Designing a minibinder against a TfoX N-terminal domain

A phenylalanine on a loop of the target lies against two helices of the starting binder, at a site rich in methionines. The target is a TfoX N-terminal domain-containing protein from Rhodobacterales, and the minibinder has 68 residues. All structures and binding effects here come from computation rather than measurement.

Target sequence: MAYDDGMAAQLRDDLGDLEGLREVKMFGGLCFMWRGNMLCGAHGQNGGGGLMRVGKDWHARALSLPGVRPMAMTGRSMTGFVDLDETAMGDDTVRAAALAMAKEFVGALPAK

Starting binder: SLTMQEQGRLIVKKFVKKEGVPKDKADEILSGIDEHYKKNPELNKPSAAAFKRLVAFLFFIAILILDQ

Predicted starting complex, target first:
């Protein structure tokens, strides 16, 4: 299922002040690449969600937020990636907190 | 009809060409597909549900590989 247009619009609005942001559509999702590094995205899997790359150090704290869950796929751990469900994406406070974690982690990565 | 593995490989090859993905990263994604269906041959049978699982798998493996 394709990503939710509303979630994508919300992320665009949240990230409107970032320079070096590029959108990449792939495999039913939309990824926001910041200076060549994956920052966040919207996807349509398992009822849809907002993916956030918060990094290893923020991982446990991000998961403590309501509606935030680990991203996992068969046979692989995705430590440092969390998924915000519809409730979390609609909660300005939870979403802003998760995005702040992601911006801090990804913003510290070397540009690509 | 194509197996899920065959469909996945075609989808990835098209994406690789469109986005200009480097050969080593493209080969890594393709190898991930091949290994997935080698370990889980029952998942290779085409169906609408299998296709949705394939798309989800491709999304996450591509993120991991393109983000390095």
């Amino acid at each position: 299922m394709a990503y939710d247009d509303g979630m994508a619009a919300q992320l665009r609005d949240d990230l409107g002040d970032l320079e070096g942001l590029r959108e990449v559509k792939m495999f039913g999702g939309l990824c926001f690449m910041w200076r060549g590094n994956m920052l966040c995205g919207a996807h349509g899997q398992n009822g849809g969600g907002g993916l956030m790359r918060v990094g290893k150090d923020w991982h446990a704290r991000a998961l403590s937020l309501p509606g935030v869950r680990p991203m996992a796929m068969t046979g692989r751990s995705m430590t440092g990636f969390v998924d915000l469900d519809e409730t979390a994406m609609g909660d300005d406070t939870v979403r802003a907190a998760a995005l702040a974690m992601a911006k801090e982690f990804v913003g510290a990565l070397p540009a690509k | 009809s194509l197996t899920m593995q065959e469909q996945g490989r075609l989808i990835v090859k098209k994406f690789v060409k469109k986005e200009g993905v480097p050969k080593d990263k493209a080969d890594e994604i393709l190898s991930g597909i091949d290994e997935h269906y080698k370990k889980n041959p029952e998942l290779n049978k085409p169906s609408a549900a299998a296709f949705k699982r394939l798309v989800a798998f491709l999304f996450f493996i591509a993120i991991l590989i393109l983000d390095q």

Each variant is made from, and compared with, the best design so far, called the baseline.

Problem: What does D to S at position 67, at the end of helix 3, do?

Solution: The predicted effect is positive, and the mutation is kept. Aspartate forms a salt bridge with the target's R53 and a hydrogen bond to the M38 backbone. Serine instead rests against the target's F81 and makes a backbone hydrogen bond to R53. A small, neutral residue may fit well enough here to outweigh the lost charge pair.

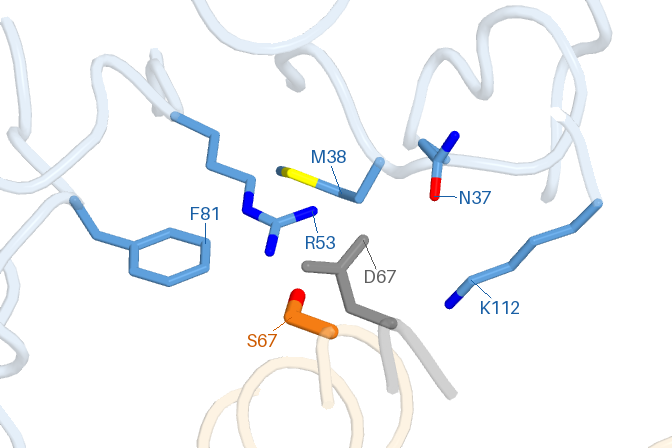
D to S at position 67, with the old side chain gray, the new one orange and target residues, including M38, R53 and F81, blue. The close-ups each come from a single predicted structure, whose polar contacts are dashed; the text goes by what most predictions agree on, which may be fewer bonds.

Problem: What follows from F to W at position 59, in helix 3?

Solution: By the model, this variant is far more likely to bind, and it becomes the baseline. Tryptophan keeps phenylalanine's contacts with the target's M26, G29 and H43 and extends to C31, Q45 and L51. Its larger ring probably fills the space over these strands more completely.

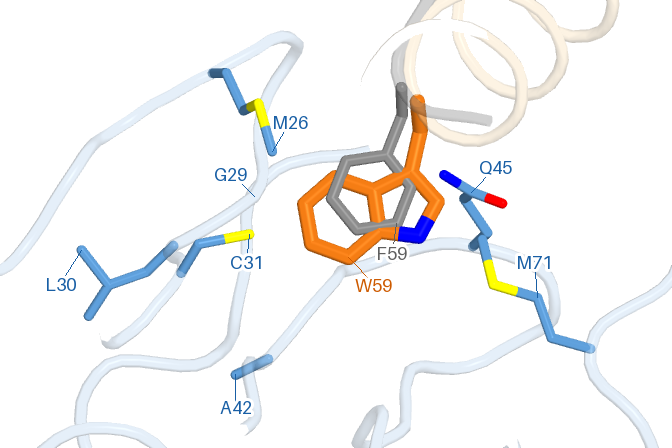
F to W at position 59, with target residues M26, G29, C31 and Q45.

Problem: How does A to W at position 56, a turn earlier, fare?

Solution: The predicted effect is negative, so alanine stays. Alanine touches the target's Q45, while tryptophan also reaches H43 and M73. The binder's W59 rearranges its contacts and loses Q45, suggesting that the big rings compete for room.

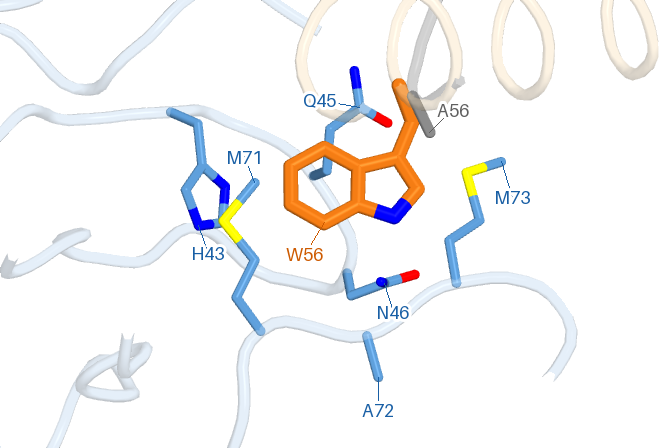
A to W at position 56, near target residues H43, Q45 and M73.

Problem: What about F to L at position 60, in helix 3?

Solution: Binding is less likely in the model, and phenylalanine is retained. Leucine still meets the target's M71, M73 and M78 but loses A72, and the binder's I63 loses M71 and M78. A broad aromatic face seems to suit this loop of flexible methionines better.

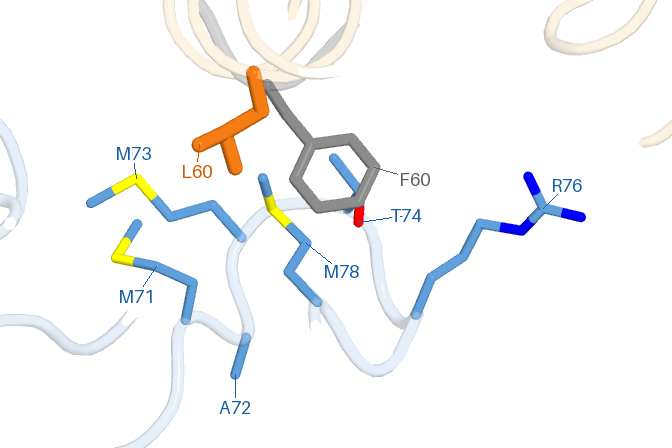
F to L at position 60, with target residues M71, A72, M73 and M78.

Problem: Suppose we combine F to L at position 15 and K to Q at position 18, in helix 1, with H to T at position 36, in helix 2?

Solution: The predicted effect is negative, and none is kept. F15 lies against the target's V24, M26 and F27, whereas leucine only grazes F27. Position 18 loses a faint contact with the target's K25, and position 36 has no lasting contact either way. The lost ring is a plausible cause, though it is not tested alone.

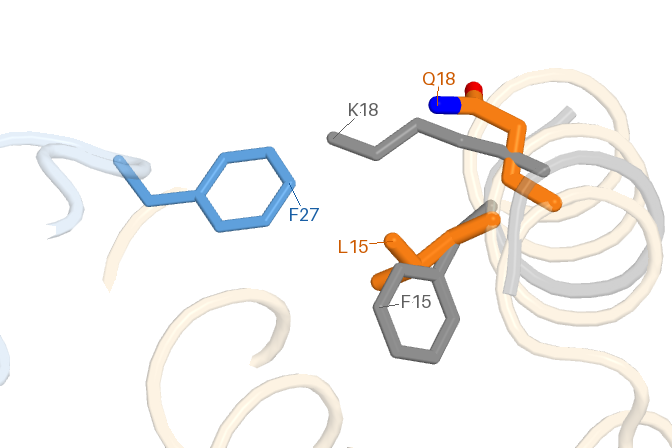
F to L at position 15 and K to Q at position 18, with the target's F27 and the old binder laid onto the new pose.

Problem: What comes of K to R at position 18 with, in helix 3, V to L at position 55 and I to L at position 61?

Solution: The model finds binding more likely, and all three enter the baseline. Arginine hydrogen-bonds to the backbone of the target's K25, a residue that lysine only brushes. L55 keeps valine's contact with the target's F27 but loses M1, and position 61 stays off the interface. No single mutation can take the credit.

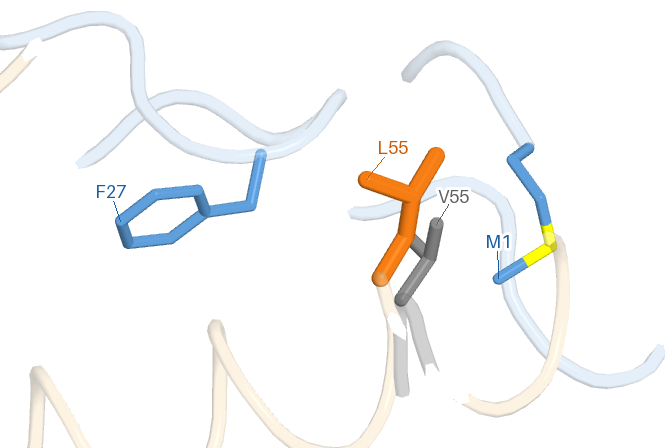
V to L at position 55, with target residues M1 and F27.

Problem: How does I to M at position 63, in helix 3, compare?

Solution: The predicted effect is strongly negative, so isoleucine stays. Both side chains touch the target's M38, L51 and F81, but methionine gives up M26, M71 and M78. The rigid, branched isoleucine may fill this hydrophobic pocket in a way that a flexible, unbranched chain cannot.

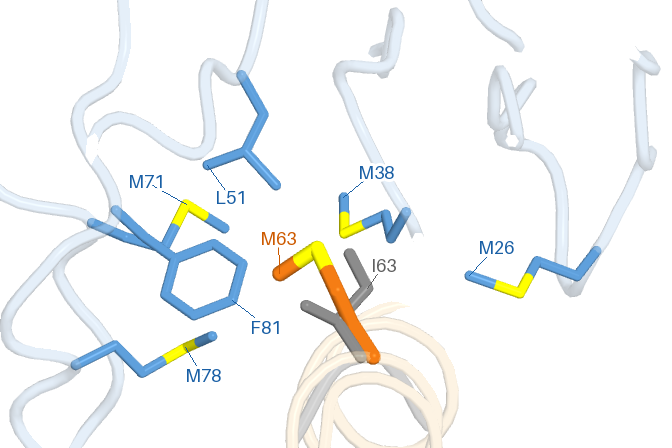
I to M at position 63, among target residues M26, M38, L51, M71, M78 and F81.

Problem: What happens with R to N at position 18, in helix 1?

Solution: Predicted binding is about the same, and the baseline stands. The shorter asparagine loses the hydrogen bond to the target's K25 backbone and finds no replacement, which suggests that this bond contributes little.

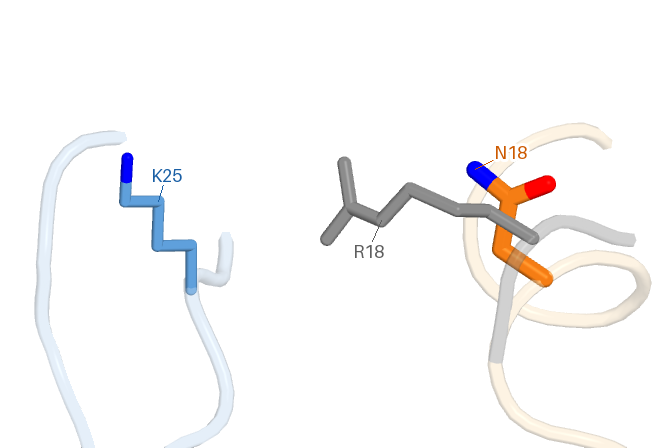
R to N at position 18, with the target's K25.

Problem: What does W to Q at position 59 bring?

Solution: The variant is far less likely to bind, by the model, and tryptophan remains. Glutamine hydrogen-bonds to the target's Q45 and the F27 backbone, but abandons tryptophan's contacts with M26, G29, L30, H43 and L51. These polar bonds apparently cannot repay the loss of a large buried ring.

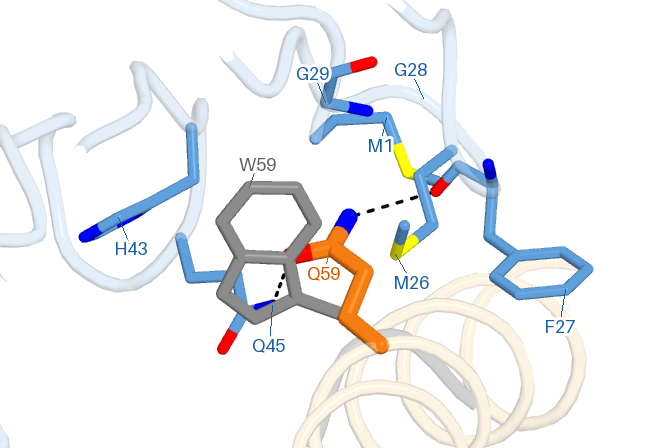
W to Q at position 59, with target residues M26, F27, G29, H43 and Q45.

Problem: Within helix 3, what do K to P at position 52, F to L at position 60 and I to V at position 63 do together?

Solution: Their predicted effect is negative, and they are dropped. Proline nearly loses lysine's contact with the target's M1. Leucine lets go of the target's A72, R76 and M78, and valine of M26, M71 and M78. Thinner packing is a likely reason, consistent with the earlier leucine at position 60, though proline may also disturb the helix.

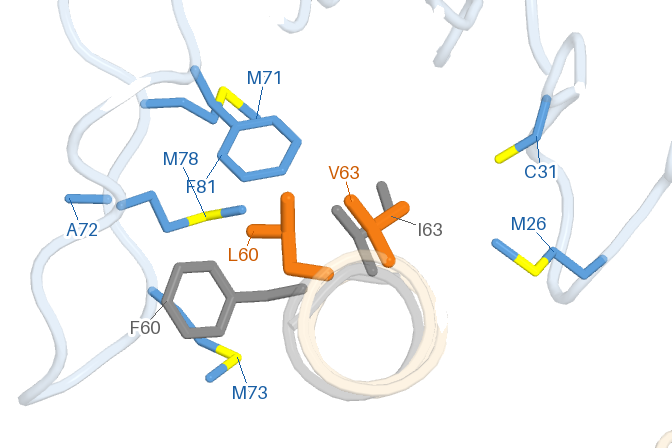
I to V at position 63 and F to L at position 60, with target residues M26, M71, A72, M78 and F81.

Problem: What if the charge is reversed, with R to E at position 18?

Solution: The predicted effect is roughly neutral, and arginine stays. Glutamate loses the hydrogen bond to the target's K25 backbone and forms no lasting salt bridge with that lysine. Charge seems to matter little at this edge of the interface.

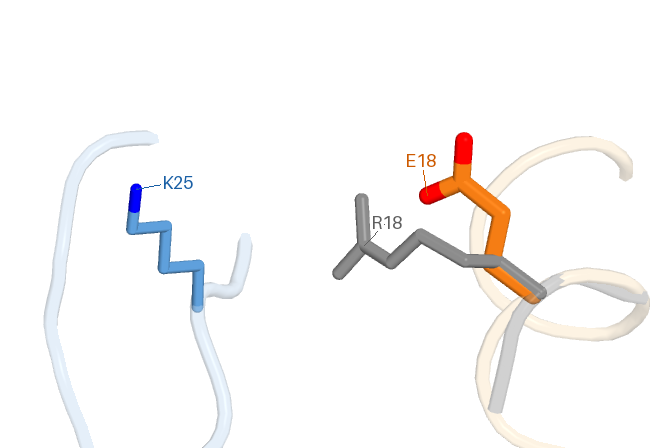
R to E at position 18, with the target's K25.

Problem: How does F to N at position 15 fare alongside F to Y at position 57 and L to Q at position 58, both in helix 3?

Solution: Binding becomes much less likely in the model, so the baseline holds. Asparagine hydrogen-bonds to the target's F27 backbone but loses V24. Position 57 still touches the target's M73, and position 58 its F27, while the binder's W59 and I63 both lose the target's M26. Polar amides may be poor partners for the F27 ring, although the three effects cannot be separated.

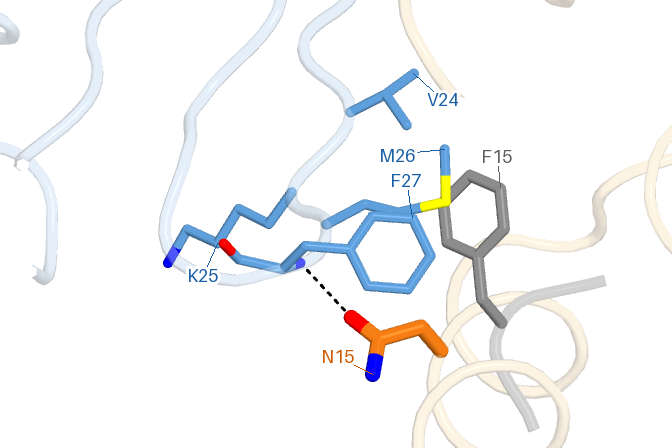
F to N at position 15, with target residues V24, K25, M26 and F27.

Problem: What results from E to Y at position 19, in helix 1, with I to W at position 63 and S to Y at position 67?

Solution: A large negative effect is predicted, and none is carried forward. Y19 loses glutamate's salt bridge with the target's R22. W63 gains the target's C31 and C40 but loses M78, and Y67 trades the target's R53 and F81 for M26, M33 and M38. The contacts alone do not explain so large a drop; the bulky rings may overfill the pocket.

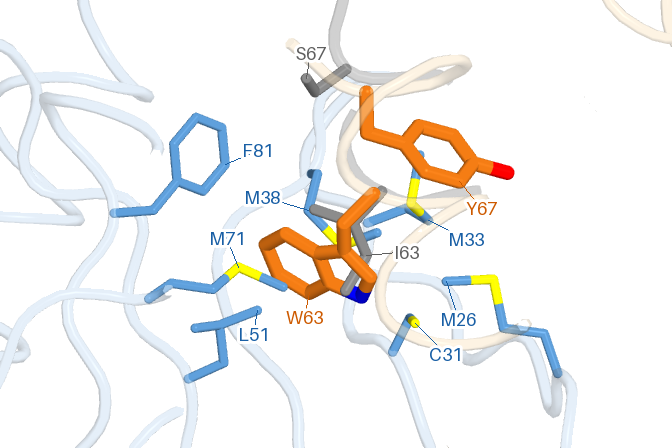
I to W at position 63 and S to Y at position 67, with target residues M26, C31, M33, M38 and F81.

Problem: What about F to Y at position 15 with, near the end of helix 3, L to D at position 66 and S to M at position 67?

Solution: The model makes this variant far less likely to bind, and it is set aside. Tyrosine loses the target's V24, aspartate forms a salt bridge with K112, which leucine only grazes, and methionine leaves R53 and F81 for F27. The binder shifts on the target, suggesting that the combination fits the original arrangement poorly.

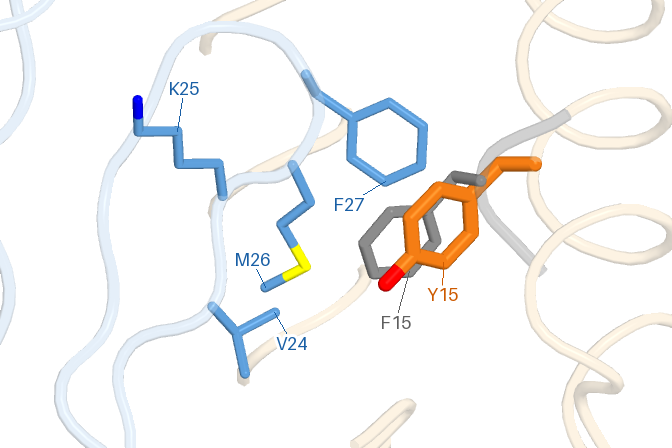
F to Y at position 15, with target residues V24, K25, M26 and F27.

Problem: Suppose we make R to E at position 18, E to N at position 19 and K to G at position 52?

Solution: Predicted binding hardly changes, and the baseline stands. The hydrogen bond to the target's K25, the salt bridge with R22 and the contact with M1 all disappear. These peripheral interactions probably add little, perhaps because water competes for the exposed polar groups.

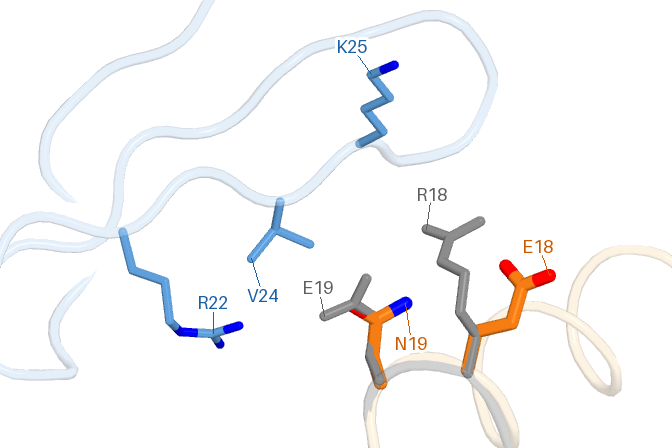
E to N at position 19 and R to E at position 18, with target residues R22, V24 and K25.

Problem: What does K to Q at position 52 do?

Solution: The predicted effect is about neutral, so lysine remains. Lysine rests on the target's M1, whereas glutamine scarcely reaches it. A chain terminus is often mobile and may offer little to hold.

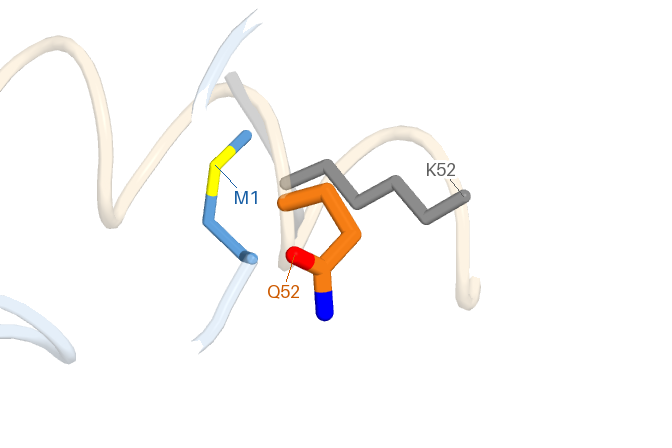
K to Q at position 52, with the target's M1.

Problem: What comes of E to Q at position 19, W to I at position 59 and S to L at position 67?

Solution: By the model, binding is far less likely, and all three are discarded. In the baseline these positions engage the target's R22, the surface around G29 and H43, and R53 and F81, respectively. The variant cannot be placed reliably on the target, so its contacts offer no explanation. Losing tryptophan is a reasonable suspect, given the earlier variants at position 59.

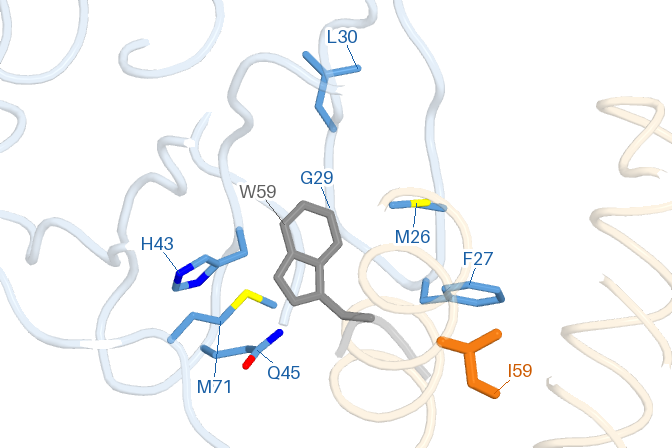
W to I at position 59, with target residues M26, G29, L30 and H43 and the variant laid onto the earlier design's pose.

Problem: How does L to F at position 64, in helix 3, compare?

Solution: The model finds it about as likely to bind, and leucine is retained. Either side chain lies against the target's M78. The ring finds no further partner, and the binder's I63 loses the target's L51, so the added bulk appears to buy nothing.

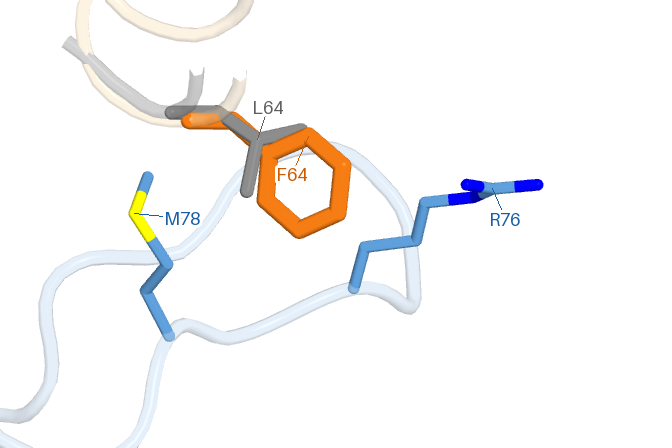
L to F at position 64, with target residues R76 and M78.

Problem: What happens with K to Y at position 52?

Solution: Essentially no change is predicted, and the baseline keeps lysine. Tyrosine touches the target's M1 just as lysine does, again suggesting a tolerant position.

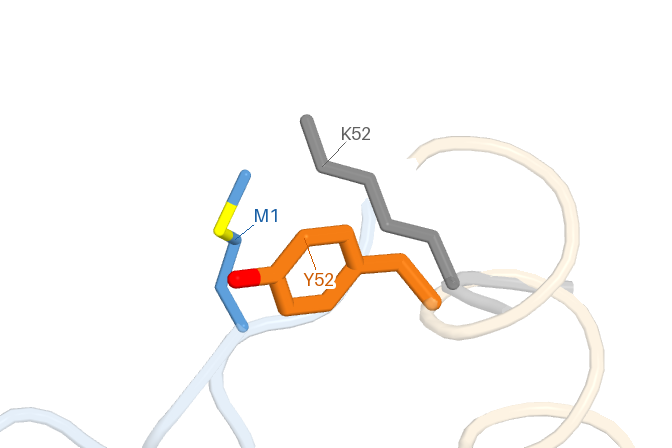
K to Y at position 52, with the target's M1.

The best design carries K to R at position 18, V to L at position 55, F to W at position 59, I to L at position 61 and D to S at position 67. By the model it is far more likely to bind than the start, and its interface is predicted with confidence.

Final binder: SLTMQEQGRLIVKKFVKREGVPKDKADEILSGIDEHYKKNPELNKPSAAAFKRLLAFLWFLAILILSQ

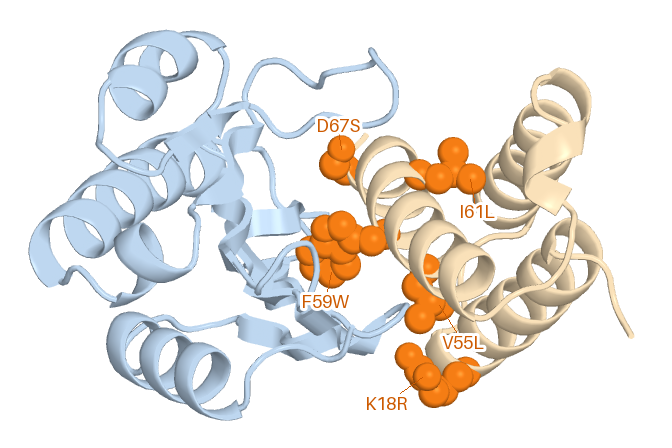
The whole final complex, with the target pale blue, the binder pale orange and the side chains that differ from the start as orange spheres.

For this target, the predictions favor a closely fitted hydrophobic face on helix 3. Tryptophan at position 59 covers the target's strands around G29 and H43, phenylalanine at 60 meets its methionine-rich loop, and isoleucine at 63 fills the pocket by M38, L51 and F81. Beside them, alanine at 56 is preferred to tryptophan, and serine at 67 to aspartate. Around the target's F27, the predictions favor nonpolar residues, with phenylalanine at position 15 and leucines at 55 and 58, though that evidence comes from combined mutations.

Positions 18, 19 and 52 appear to accept several side chains, and 64 takes leucine or phenylalanine. The predictions argue against shrinking the rings at 59 and 60, reshaping the side chain at 63, crowding these three with bulky neighbours, or trading hydrophobic packing for hydrogen bonds.